The site on this acyl carrier protein from Hyphomicrobiales posed a mixed chemical problem. Small nonpolar side chains on its helices and an adjoining loop lay among several carboxylates and a few basic groups, so a binder had to cover the greasy parts while accommodating the charges. The binder was a 112-residue nanobody, numbered here sequentially along the chain and not by an antibody scheme. Every structure and binding outcome below was computed, and nothing was measured.

Target sequence: MSDVSQRLMQLLEKQTGKSFADLDPATEFEAMGIDSFDFIELLFLIEDEFGVEIDYRANDVASRLKRVGDVVAIVEERVAAKDEGMMMGALPAAAS

Starting nanobody: EVQLVESGGGLVQAGGSLRLSCVASGITYPPSLRAWYRQPPGNERDWVATITVVSPYYADSVKGRFTVSRDNAKNTLYLQMNSLEPEDTATYYCWDQEDDIWGQGTLVTVSS

Backbone model:
Amino acid sequence: MSDVSQRLMQLLEKQTGKSFADLDPATEFEAMGIDSFDFIELLFLIEDEFGVEIDYRANDVASRLKRVGDVVAIVEERVAAKDEGMMMGALPAAAS
Amino acid sequence: EVQLVESGGGLVQAGGSLRLSCVASGITYPPSLRAWYRQPPGNERDWVATITVVSPYYADSVKGRFTVSRDNAKNTLYLQMNSLEPEDTATYYCWDQEDDIWGQGTLVTVSS
Repeated sequence: MSDVSQRLMQLLEKQTGKSFADLDPATEFEAMGIDSFDFIELLFLIEDEFGVEIDYRANDVASRLKRVGDVVAIVEERVAAKDEGMMMGALPAAAS
Repeated sequence: EVQLVESGGGLVQAGGSLRLSCVASGITYPPSLRAWYRQPPGNERDWVATITVVSPYYADSVKGRFTVSRDNAKNTLYLQMNSLEPEDTATYYCWDQEDDIWGQGTLVTVSS
């Protein structure tokens, strides 16, 4: 079972080249030197990594996903919703 | 209106234990992410622990000694602190990610 926060931290380090030894959820992306263009690219990578959709427009992204904890929370929520949907759709025949 | 109130701080001997509480009022939904921070005297605020819907996370300095948990029915976040060291002396704050609000803090003093 992969830790969403750990996988997210690895993506952040890979994309930015910066070290995130401890994930401080109140840290703002802007304070880390991540501009809005880099952040949009990061969101696409996150969607691909976790197989989820982060259903925000570019303007909403800046106002709604400004801190690391905002992204952790939304990704965990979307992964949980996806796993529930996959279990509901897959279980009837396979589980018996 | 959401408000956070920490409690349970106090004076404790090194090696001892203490349990902090953070009660949220005005919340009608389970929180997505809550965290504990601490501010040692004369220093900047440091991250201590986070709890999400899925799992807890800890700063290396407290891993194995502190446990974060929550009781959604009571809208309360807890921090169990064991094997306390003088370096753990700080004002402890809870933070709610969704509303981006902080409590007023509870002081923990660990004497040698």

Each variant was made from the best design so far, the baseline, and compared with it.

The first variant was L33I+Q97E. In the binder, CDR1 residue L33 lay against the target's P25, G69 and V72, while Q97 in CDR3 touched G69 and hydrogen-bonded to D70. Predicted binding was essentially unchanged, and the baseline stayed. The pose shifted, with I33 meeting the target's R67, G69 and D70, and E97 sitting near the like charge of D70. New hydrogen bonds from binder W47 and T50 to target D24 may have offset that repulsion.

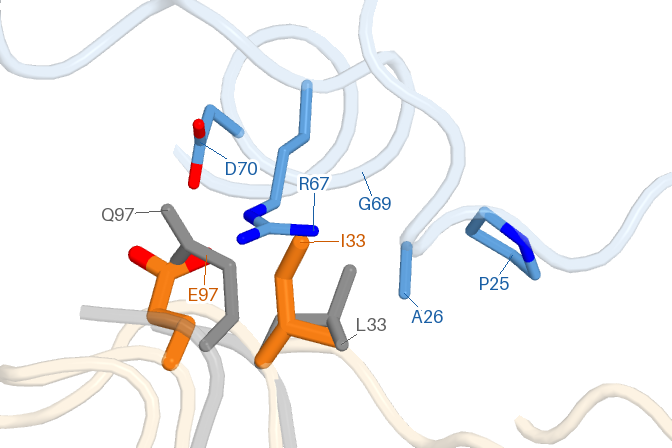
L33I+Q97E near target P25, R67, G69 and D70, with old side chains gray, new ones orange and target residues blue. The close-ups each come from a single predicted structure, whose polar contacts are dashed; the discussion ignores those that don't recur across predictions.

D100G removed a CDR3 carboxylate that formed salt bridges with the target's K66 and R67. Following this change, the target was predicted to be bound far worse. No reliable pose emerged, suggesting that the starting interface depended on that charge pairing, although glycine could also have loosened the loop.

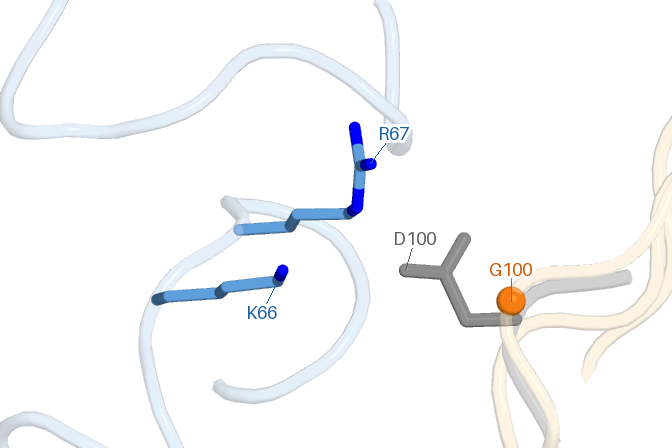
D100G beside target K66 and R67.

W95F altered a CDR3 tryptophan resting on the target's P25, A26 and R67. When it was introduced, modelled binding was greatly weakened. The complex had no dependable arrangement, perhaps because the smaller ring could not span both the loop and the arginine.

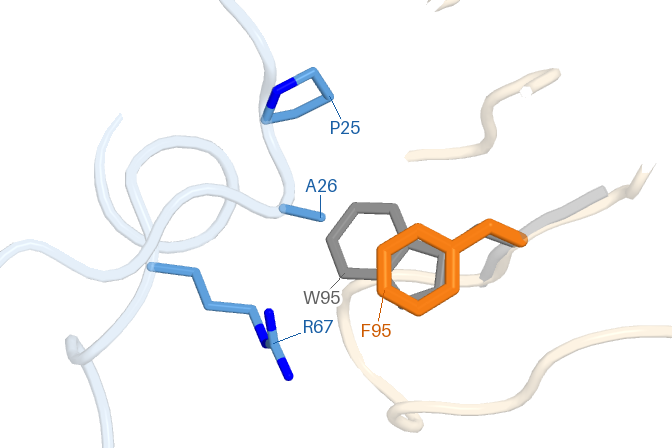
W95F beside target P25, A26 and R67.

Y58F took the hydroxyl from a CDR2 residue with no persistent target contact. The prediction placed it level with the baseline, and it was not kept. F58 also stayed clear of the target, so the hydroxyl apparently mattered little.

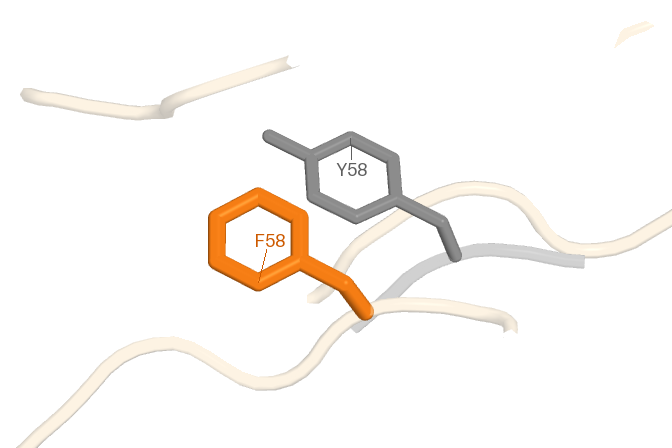
Y58F, with no target residue close enough to draw.

T52V+Y57F removed two CDR2 hydroxyls. Binder T52 had hydrogen-bonded to the target's E76, and Y57 had touched its S5. Predicted binding improved, and this variant became the baseline. In a shifted pose, V52 covered target P25, G69, V72 and A73, and F57 reached M1, M9, P25 and V72, while binder S55 took up hydrogen bonding to E76. The less polar side chains probably settled more easily onto this hydrophobic patch, but neither change could be credited separately.

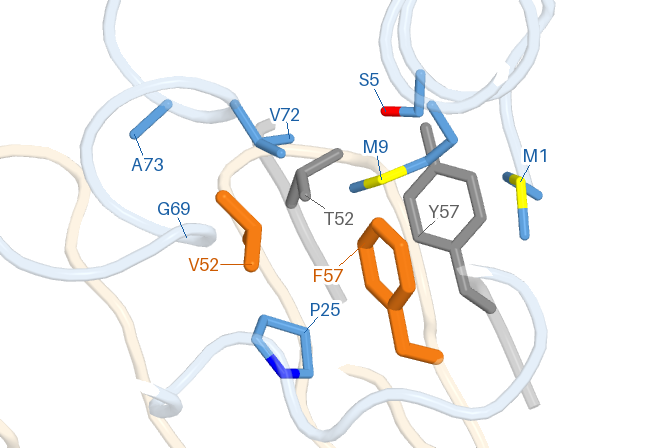
T52V+Y57F among target M1, M9, P25, G69, V72 and A73.

T50I+S55N also lay in CDR2. Binder T50 now hydrogen-bonded to the target's D24 and touched P25, and S55 hydrogen-bonded to its S5 and E76. After these changes, binding was expected to be far worse. The nanobody could not be placed with confidence. Isoleucine had no hydroxyl to offer D24, a plausible cause, though asparagine may have contributed.

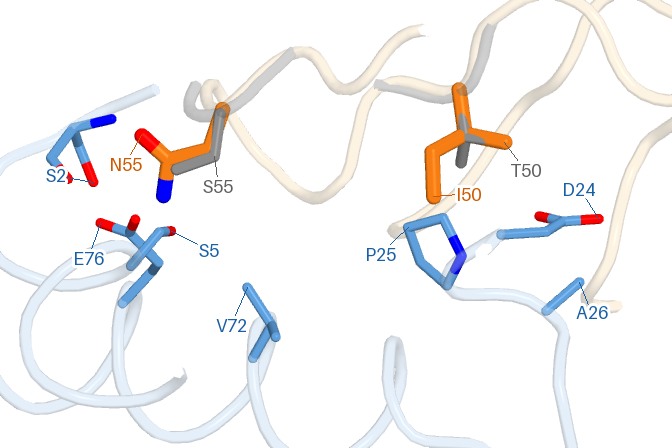
T50I+S55N near target S5, D24, P25 and E76.

V53L lengthened a CDR2 side chain that contacted the target's A73. With it in place, computed binding improved, and the change was carried forward. L53 retained A73 and reached target E77 as well, so the extra length probably covered more of the helix.

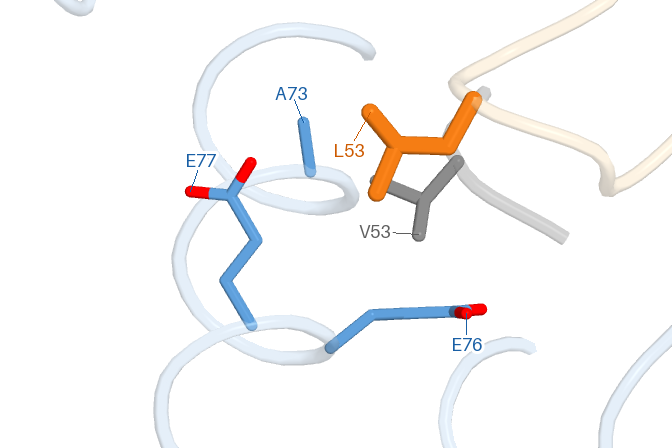
V53L beside target A73, E76 and E77.

S55G removed the CDR2 side chain that hydrogen-bonded to the target's E76. The prediction put it far below the baseline. No trustworthy pose was found, possibly because glycine left E76 without this partner and made the loop more flexible.

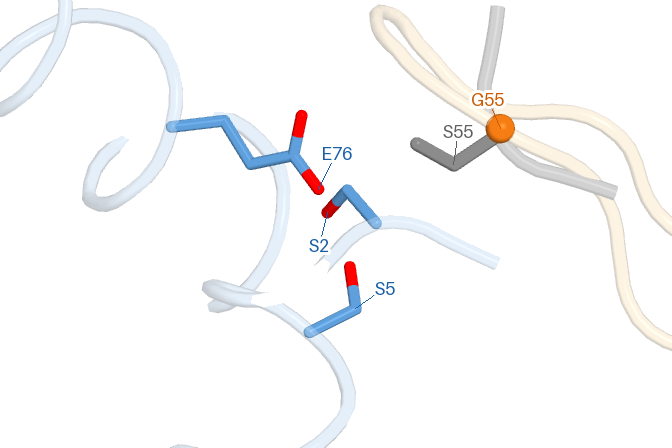
S55G near target S2, S5 and E76.

L33M changed the CDR1 leucine, which by then lay on the target's A26, R67 and G69. Predicted binding was about the same, so leucine stayed. M33 kept R67 and G69 and traded A26 for P25, suggesting that another nonpolar chain of similar size could fill this space.

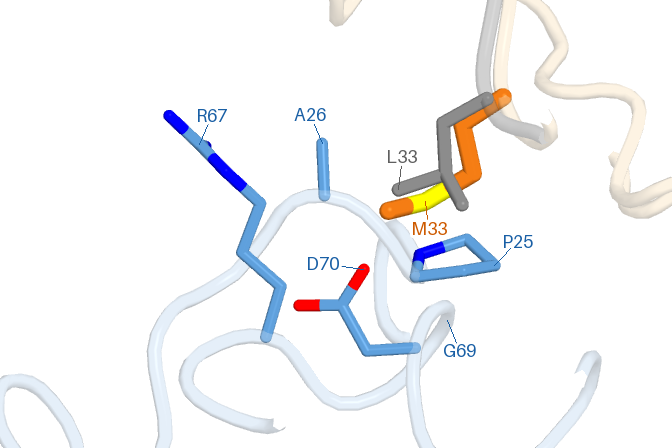
L33M beside target P25, A26, R67 and G69.

S55H put an imidazole in place of the CDR2 serine bonded to the target's E76. Following this change, the target was predicted to be bound better, and the variant became the baseline. H55 leaned against E76 without the hydrogen bond, so broader contact with the glutamate seemed to more than repay its loss.

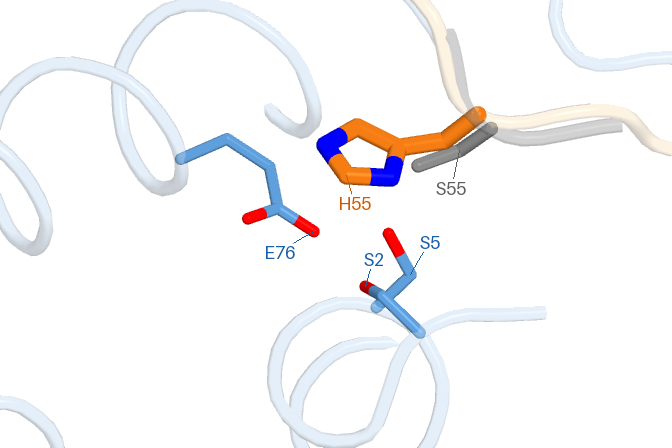
S55H near target S2, S5 and E76.

T50V swapped a hydroxyl for a methyl at the CDR2 threonine that bonded to the target's D24 and touched P25. When it was introduced, modelled binding fell sharply. No convincing complex formed. Since valine nearly matches threonine in shape, the result pointed to the hydrogen bond with D24 as the missing feature.

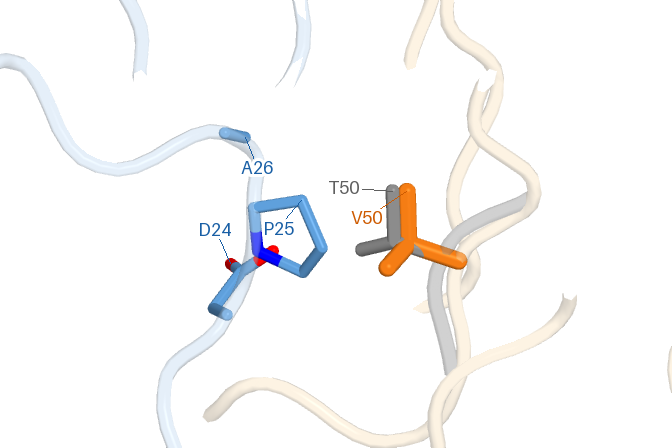
T50V beside target D24, P25 and A26.

F57L replaced the CDR2 ring that contacted the target's M1, S5, M9, P25 and V72. It was computed to fall far below the baseline. L57 held only S5, the pose moved, and binder W47 lost its hydrogen bond to target D24. Leucine probably lacked the reach and flat face needed to fill the patch.

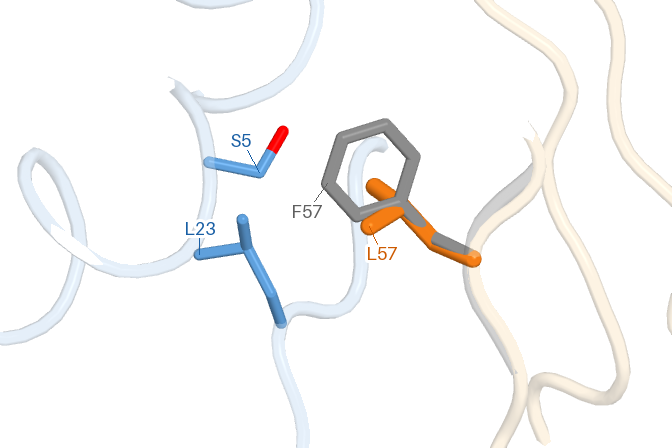
F57L near target S5 and L23.

L33A+T50R changed the CDR1 leucine lying on the target's A26, R67 and G69, and the CDR2 threonine bonded to its D24. Predicted binding was greatly weakened, and the pose was uncertain. Arginine could in principle pair with D24 but may have been too bulky here, while alanine would have covered less surface. Their effects could not be separated.

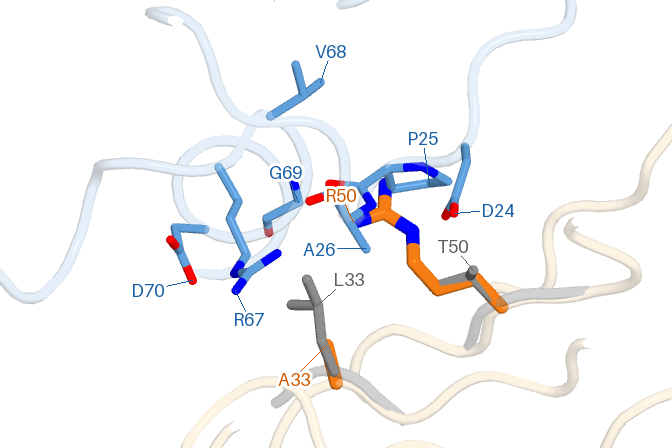
L33A+T50R near target D24, P25, A26, R67 and G69.

H55Y enlarged the CDR2 ring resting on the target's E76. With tyrosine, binding was expected to be about as good as before, and histidine was retained. Y55 kept E76 and added target S2, but binder F57 lost target M9. The gain and loss may have cancelled.

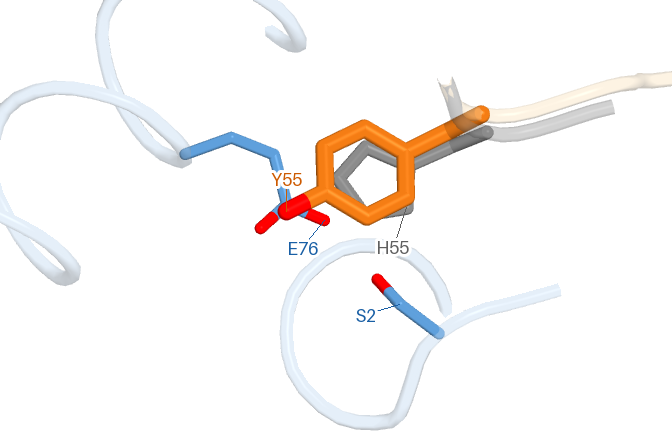
H55Y beside target S2 and E76.

T50L+V52D altered two CDR2 residues, the threonine bonded to the target's D24 and the valine covering its P25, G69, V72 and A73. When both were introduced, computed binding was much weaker. No pose could be assigned reliably. Either losing the hydroxyl or pushing a carboxylate into a nonpolar patch could have been responsible.

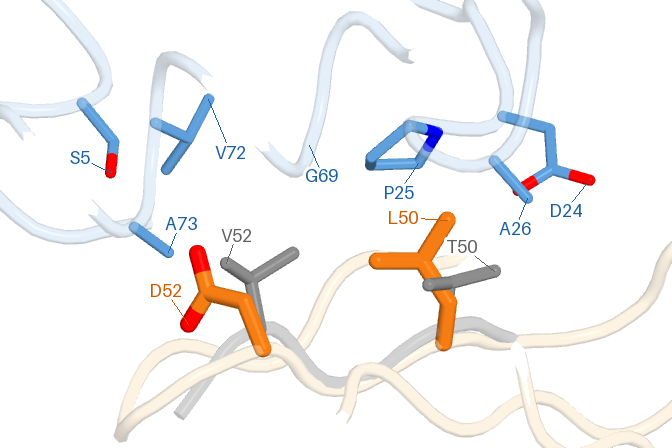
T50L+V52D among target D24, P25, G69, V72 and A73.

L33I+F57A changed the CDR1 leucine on the target's A26, R67 and G69, and the CDR2 ring on its M1, S5, M9, P25 and V72. The prediction placed the pair far below the baseline, with no well-defined complex. Losing the ring was the likelier cause, since F57L alone had fared badly and L33I had been tolerated in an earlier pairing.

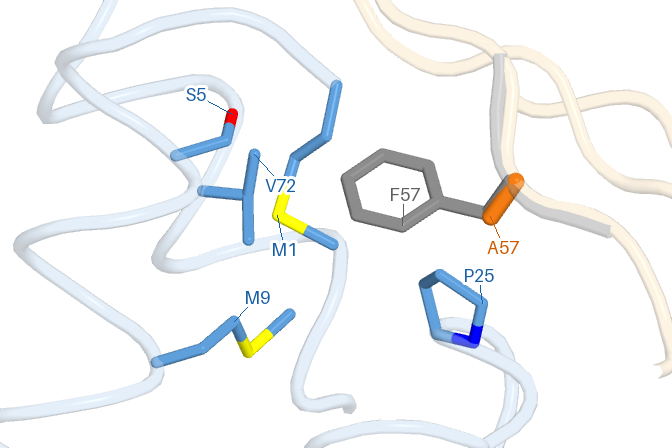
F57A, from the L33I+F57A variant, near target M1, S5, M9, P25 and V72.

W95D put a carboxylate in place of the CDR3 indole lying on the target's A26 and R67. Predicted binding was far weaker, and the binder's position was unresolved. Any attraction to R67 apparently could not replace the large ring, consistent with W95F.

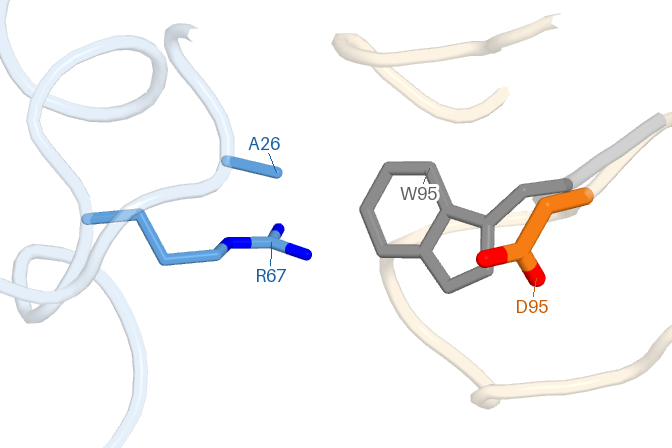
W95D beside target A26 and R67.

The best design overall carried T52V+V53L+S55H+Y57F, all in CDR2. It was predicted to bind far better than the starting nanobody, with a confidently modelled interface.

Final nanobody: EVQLVESGGGLVQAGGSLRLSCVASGITYPPSLRAWYRQPPGNERDWVATIVLVHPFYADSVKGRFTVSRDNAKNTLYLQMNSLEPEDTATYYCWDQEDDIWGQGTLVTVSS

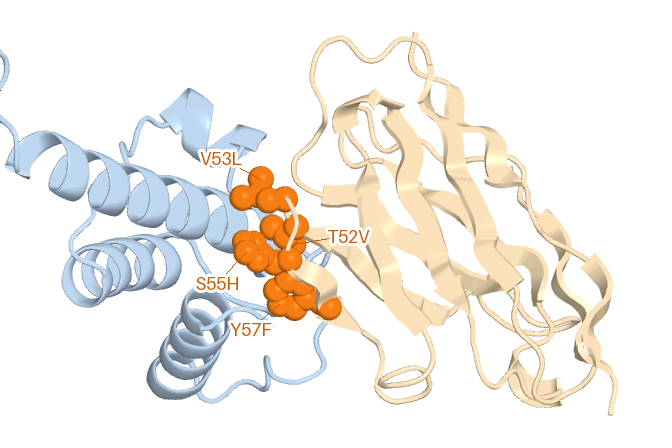
The final complex, with the target pale blue, the binder pale orange and the changed side chains as orange spheres.

For this target, the predictions favored hydrophobic cover with well-placed polar groups beside it. The patch formed by target M1, M9, P25, G69, V72 and A73 was best served by valine at binder position 52 together with phenylalanine at 57. Leucine at 53 extended the cover to target E77, and histidine or tyrosine at 55 suited target E76. Target A26 and R67 called for tryptophan at binder 95, alongside a medium nonpolar residue such as leucine or methionine at 33.

Among the polar contacts, the predictions favored threonine at binder 50, which joined framework Y37 and W47 in hydrogen bonding to target D24. Binder Q97 bonded to target D70, and binder K63 paired with target D22, though neither was tested alone. Binder D100 mattered in the starting pose but was not among the final steady contacts. The changes to avoid, by these predictions, were removing the hydroxyl at 50, shrinking the rings at 57 or 95, and placing glycine at 55 or 100. A charge at 52 was also suspect, though it was tried only in a pair.